Our starting design is a 125-residue nanobody that sits against a nuclear transport factor 2 family protein from Nocardia, gripping it mainly through CDR2 and CDR3.

Here is the target: MGATRTRELFQQHLEYWKVGDLDGLMKDFHPDAFMISGTGVIKGLDNIRDFYAYVFEKVLPADVRAGLVFDKQQYEGDAVFSEWSGPGIVYAADTMVVRDNLKWCETFAAVYATGA

And here is the nanobody: DVQLVESGGGLVNPGGSLRLSCAASGRISEDYAMGWFRQAPGKEREFVVAISWRGMTVDAVSLEGRFTISRDNAKNTVYLQINSLRPEDTAVYYCASIDFVKFFGGDVDAPDSYWGQGTLVTVSS

This is the structural model for those sequences.
Amino acid sequence: MGATRTRELFQQHLEYWKVGDLDGLMKDFHPDAFMISGTGVIKGLDNIRDFYAYVFEKVLPADVRAGLVFDKQQYEGDAVFSEWSGPGIVYAADTMVVRDNLKWCETFAAVYATGA
Amino acid sequence: DVQLVESGGGLVNPGGSLRLSCAASGRISEDYAMGWFRQAPGKEREFVVAISWRGMTVDAVSLEGRFTISRDNAKNTVYLQINSLRPEDTAVYYCASIDFVKFFGGDVDAPDSYWGQGTLVTVSS
């Protein structure tokens, strides 16, 4: 069930992300979940929730989210790689890893438009 | 303009603890994270830990468990508690205040970032 569950979780995750539904996003996160970027790691559900709240307020407000384009999603076992872009965002990529049928790890990186 | 002033550095014995403070003069936007970086002799500056206005923390993976950041918004101050100090923790510790988006984008030296002068922590060998 790894790939099927991974698709289910990530598609649901994307839908909540697009509409900015923070409670929905936090559903089905693993209790030991963490997020990694090139800068550092965000551990624990309260920290992850606060990170997404900042993102929806500062990086992806509703008008920016309306312009997002999700170009590619590649699935392998318990992992998914996603590419996307939008206003002010030239290229972004996320990886989500599922563990114990829950969202366990997410990595992210983005390239922002110059002068954004 | 914001100025960041670190304090609390000094000489400590291995296994000891130290608490660094960083006081900000002036208003820091809620859009900024405050945090700590360090630079050991002959090494590149490295990220240690950061905290958002609301208390969200971000940690460098390699330092897990020994470095704890906290924030007192009323005093406009962040603290770094360093436990179980080792000689390799010897470094100049810098306080920084960096826009949230630029921090996660790796642009910590953007013109709108604020950096303190640093405080030296020396752990005797």
């Amino acid at each position: 069930m790894g790939a099927t569950r991974t698709r289910e979780l990530f598609q649901q995750h994307l839908e909540y992300w697009k509409v900015g539904d923070l409670d929905g996003l936090m559903k089905d996160f693993h209790p030991d979940a963490f997020m990694i970027s090139g800068t550092g790691v965000i551990k624990g559900l309260d920290n992850i929730r606060d990170f997404y709240a900042y993102v929806f307020e500062k990086v992806l407000p509703a008008d920016v989210r309306a312009g997002l384009v999700f170009d590619k999603q590649q699935y392998e076992g318990d992992a998914v790689f996603s590419e996307w872009s939008g206003p002010g965002i030239v290229y972004a990529a996320d990886t989500m890893v599922v563990r114990d049928n829950l969202k366990w790890c997410e990595t992210f990186a983005a390239v922002y438009a110059t002068g954004a | 303009d914001v100025q960041l002033v670190e304090s609390g550095g000094g000489l400590v014995n291995p296994g000891g603890s130290l608490r660094l403070s960083c006081a900000a003069s002036g208003r820091i936007s809620e859009d900024y994270a405050m945090g700590w970086f360090r630079q050991a002799p002959g090494k590149e500056r490295e990220f240690v830990v950061a905290i958002s206005w609301r208390g969200m923390t971000v940690d460098a993976v390699s330092l897990e468990g020994r470095f704890t950041i906290s924030r007192d918004n009323a005093k406009n101050t962040v603290y770094l508690q360093i436990n179980s100090l080792r000689p390799e923790d010897t470094a100049v510790y810098y306080c920084a205040s960096i826009d949230f988006v630029k921090f996660f984008g790796g642009d910590v030296d953007a013109p709108d970032s604020y950096w303190g002068q640093g405080t030296l922590v020396t752990v005797s060998s």

Every structure and every change in binding I describe is computed, and none has been checked by measurement. Numbering runs sequentially along each chain, with no antibody scheme.

The binder's CDR2 lies along the target's V41 and I42 strand and reaches the helix carrying N47, F51 and Y54. CDR3 meets that helix and the target's loop around T39, while D31 in CDR1 forms a salt bridge with target K58. Each variant makes one substitution in the incumbent, the best binder so far.

We begin with F104Q in CDR3, where the phenylalanine rests against target I42, F51 and F108. If I had to sum up the prediction in two words, they'd be much worse. The binder has no reliable placement, probably because a polar amide is a poor substitute for a ring among hydrophobic side chains.

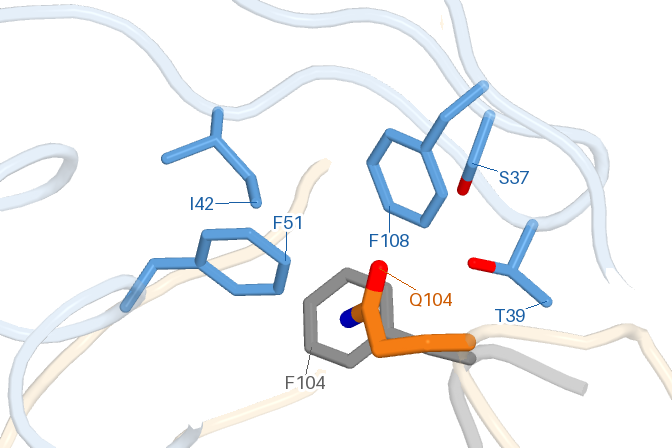
Here is F104Q with target S37, T39, I42, F51 and F108; close-ups show the old side chain in gray, the new in orange and target residues in blue. Only one of the repeated predictions is pictured each time, with dashes for its possible hydrogen bonds; the text counts only contacts that most of the models share.

D59Q changes a CDR2 residue whose backbone hydrogen-bonds to that of target V41. Predicted recognition of the target is poorer than in the incumbent, and the binding geometry is uncertain. Glutamine has the same backbone atoms, so that contact alone doesn't explain the loss.

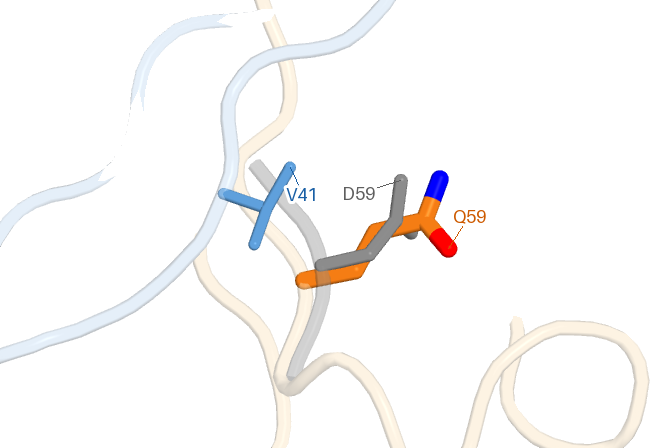
D59Q is shown with target V41.

G106Q adds a side chain in CDR3, where glycine only grazes target T39. The modelled complex is likely tighter, and this variant becomes the incumbent. Q106 lies against target G38 and binder F104 gains contact with T39, although binder R54 loses its salt bridge to target E57. Fuller coverage of the loop may outweigh that loss.

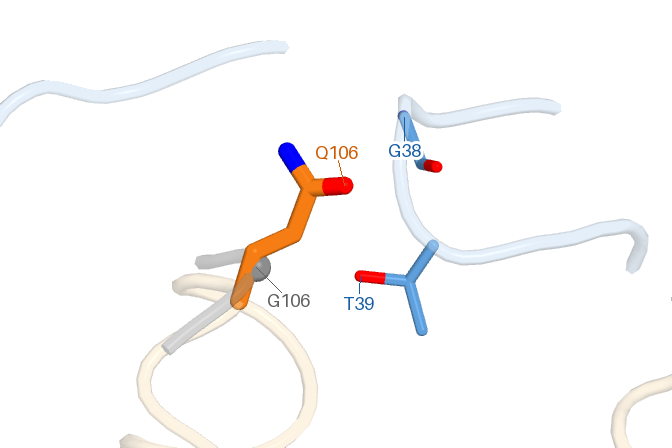
G106Q is shown with target G38 and T39.

Now take F103E. This CDR3 phenylalanine leans on target T39 and also makes a backbone hydrogen bond with it. In short, the prediction is far worse. No dependable pose emerges, and I suspect a charged carboxylate is costly where a ring covered the loop.

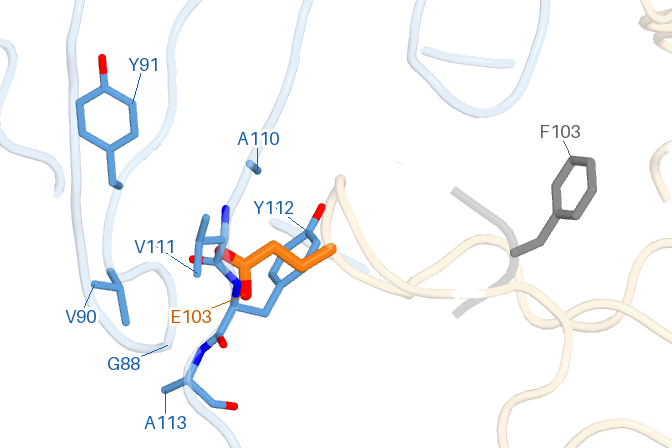
F103E is laid onto the earlier design's pose, with target G88, V90, Y91 and A110 through A113.

E30F, in CDR1, replaces a glutamate that just brushes target Y54. Recognition is predicted to be far poorer than in the incumbent, with no trustworthy binding arrangement. So faint an original contact doesn't account for so large a drop.

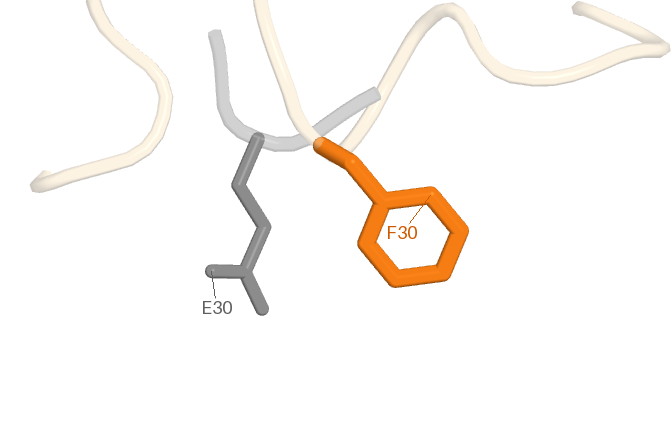
E30F is shown with no target residue close enough to draw.

R54M changes a CDR2 arginine that has no steady target contact in the incumbent. The modelled complex is likely about as tight as before, so arginine stays. Methionine only skims target D50 and A53, which suggests that little is given up and little gained.

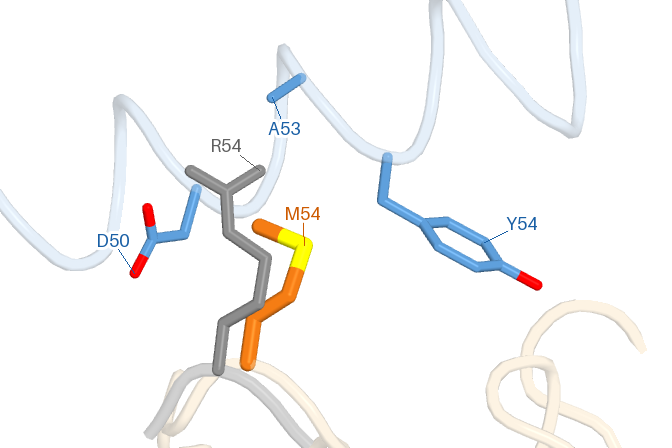
R54M is shown with target D50, A53 and Y54.

F100V shrinks a CDR3 side chain that lies on target F51 and Y54. My word for this prediction is neutral, and phenylalanine stays. Valine keeps only Y54, but binder M56 now reaches that tyrosine too, perhaps compensating.

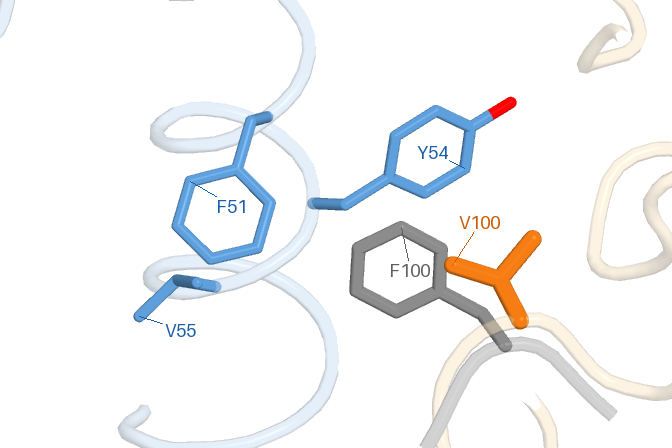
F100V is shown with target F51, Y54 and V55.

With F104T we return to the ring against target I42, F51 and F108, which by now also touches T39 and has a backbone hydrogen bond to it. Predicted recognition falls far below the incumbent's, and the binder cannot be placed with confidence. Like glutamine, threonine probably offers too little hydrophobic surface for this patch.

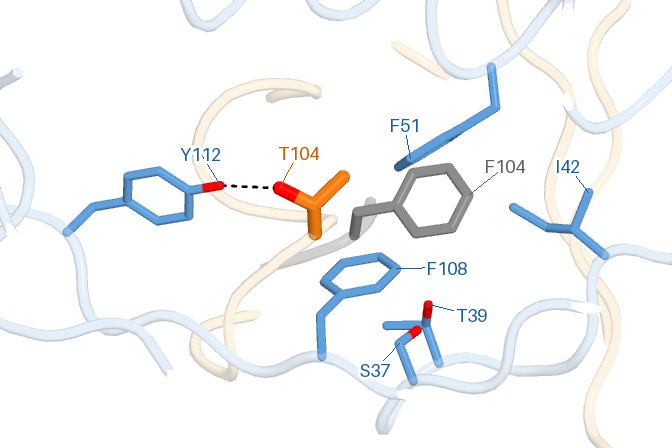
F104T is shown with target S37, T39, I42, F51, F108 and Y112.

F103W enlarges the ring resting on target T39. The computed complex is likely much looser than the incumbent's. Tryptophan still touches T39, but the backbone hydrogen bond is gone, so the extra bulk may push the main chain out of position.

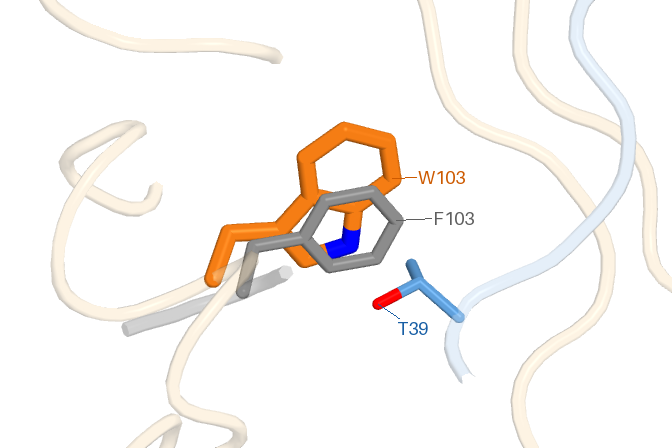
F103W is shown with target T39.

V58P alters the CDR2 valine nestled against target G40 and I42. Put briefly, the predicted result is much worse, with no well-defined pose. Proline restricts the backbone and might disturb the neighbouring hydrogen bond between binder D59 and target V41.

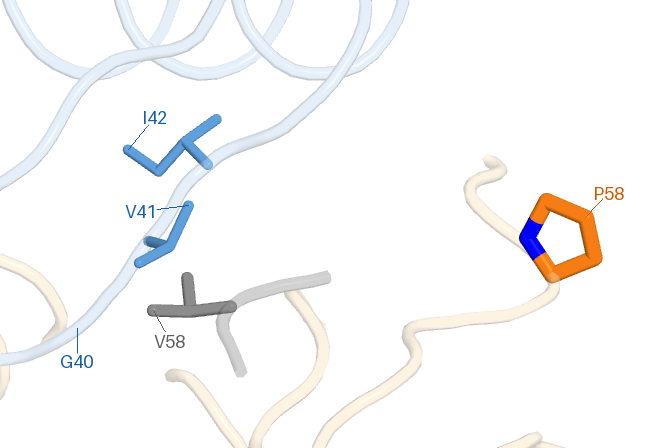
V58P is laid onto the earlier design's pose, with target G40, V41 and I42.

F100Y adds a hydroxyl to the ring contacting target F51 and Y54. In this variant, predicted recognition is poorer than in the incumbent. Tyrosine keeps Y54 and loses F51. Valine loses that contact without penalty, so the cost may lie in bringing a hydroxyl to a largely nonpolar surface.

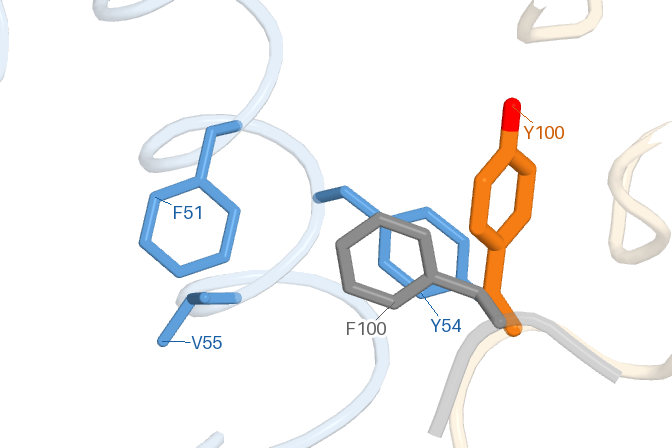
F100Y is shown with target F51, Y54 and V55.

F103Y makes the same chemical change to the ring on target T39. The complex is expected to be far looser, and its geometry is unresolved. Perhaps this site has little tolerance for either added length or polarity.

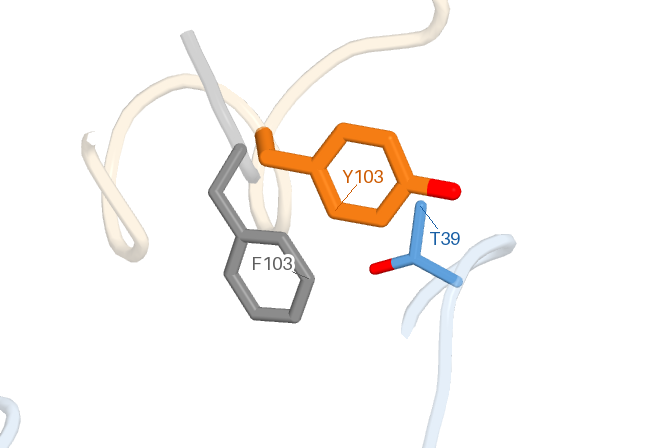
F103Y is shown with target T39.

V58R puts a long, charged side chain where valine meets target G40 and I42. I'd sum up the prediction as far worse. No convincing pose appears, and together with proline this suggests a need for a compact hydrophobic residue with an ordinary backbone.

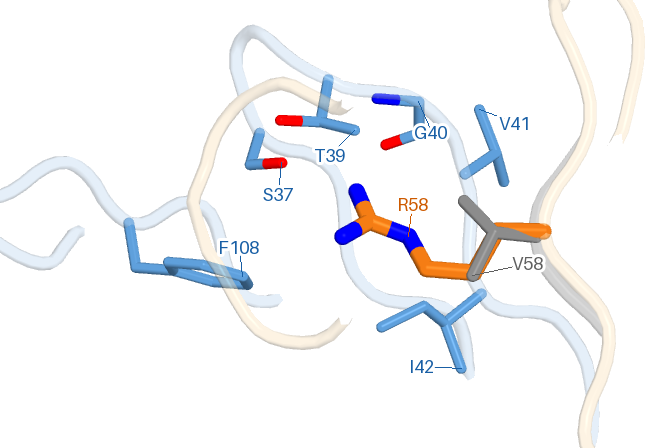
V58R is laid onto the earlier design's pose, with target S37, T39, G40, V41, I42 and F108.

A33F enlarges a CDR1 alanine that has no lasting contact with the target. Predicted recognition improves, so A33F joins G106Q in the incumbent. F33 makes no steady contact either, but binder M56, F100 and V101 gain contacts with target I42, V55 and Y112, respectively, while binder F104 lets go of T39. The benefit seems indirect, possibly from reseating the binder's loops.

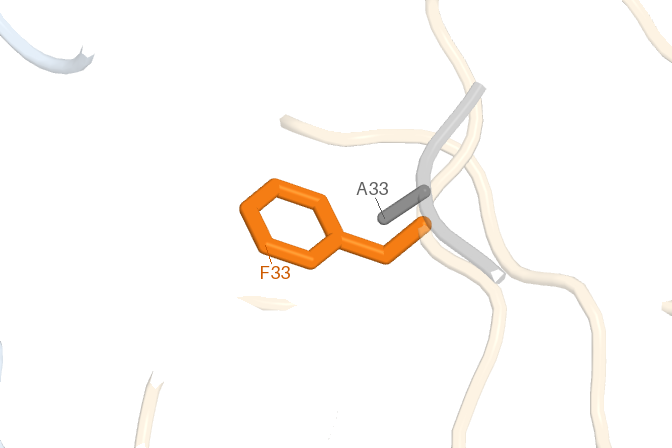
A33F is shown with no target residue near enough to draw.

F103L trades the ring on target T39 for a branched aliphatic chain. The modelled complex is likely looser than the new incumbent's. Leucine keeps both the T39 contact and the backbone hydrogen bond, and binder D31 and F33 gain contacts with target Y54. However, binder F104 loses target S37 and Q106 loses G38, so phenylalanine may help seat its neighbours on the loop.

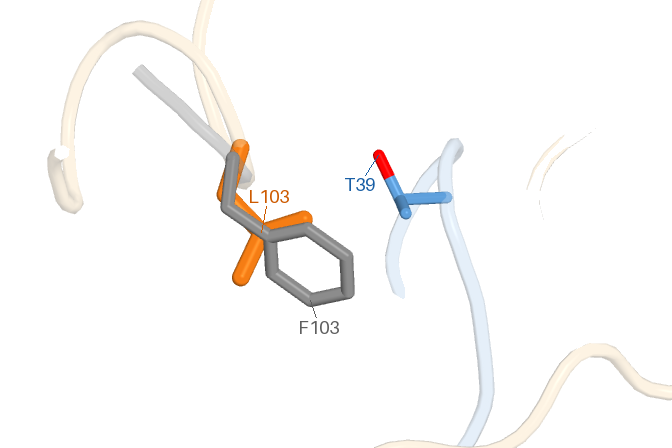
F103L is shown with target T39.

F100W widens a ring that now touches target F51, Y54, V55 and V59. In a word, the prediction is better, and the substitution is kept. Tryptophan meets the same residues, while binder V101 gains target V59. Binder D31 gains a hydrogen bond to Y54, though it no longer presses against target K58. The broad, mostly nonpolar indole probably covers this helix face more fully.

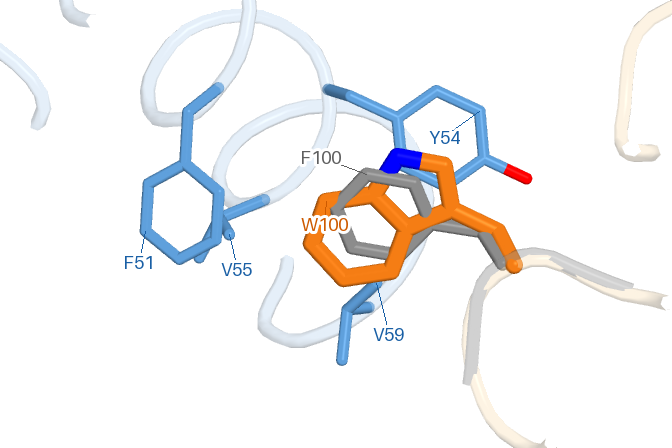
F100W is shown with target F51, Y54, V55 and V59.

The best design overall therefore carries A33F, F100W and G106Q. It is predicted to bind far better than the start, with a confidently modelled interface.

Here is its sequence: DVQLVESGGGLVNPGGSLRLSCAASGRISEDYFMGWFRQAPGKEREFVVAISWRGMTVDAVSLEGRFTISRDNAKNTVYLQINSLRPEDTAVYYCASIDWVKFFGQDVDAPDSYWGQGTLVTVSS

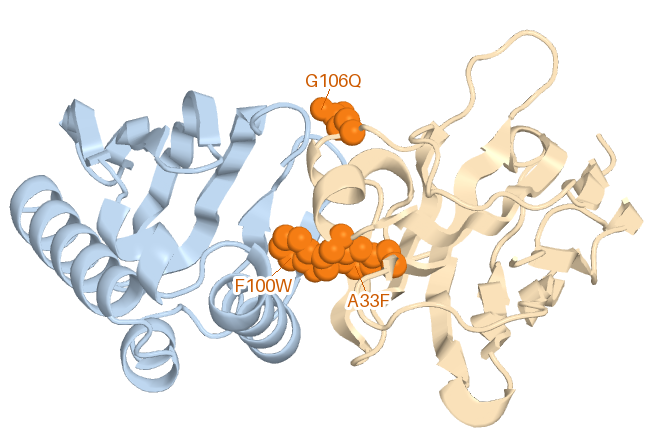
The whole final complex has the target in pale blue, the binder in pale orange and the side chains that differ from the start as orange spheres.

So what does this target want from a binder? The predictions favor three aromatic side chains in CDR3: tryptophan at 100 on the target's helix, phenylalanine at 103 on target T39, and phenylalanine at 104 against target I42, F51 and F108. They also favor glutamine at 106 to cover the loop and phenylalanine at 33, apparently as indirect support. Along the target's strand, they favor keeping the binder's compact V58 and its neighbour D59, whereas binder position 54 accepts methionine as readily as arginine.

They argue against polar replacements at 104, tyrosine at 100, proline or arginine at 58, glutamine at 59 and phenylalanine at 30. At 103, they disfavor every replacement tried, even the close aromatic relatives.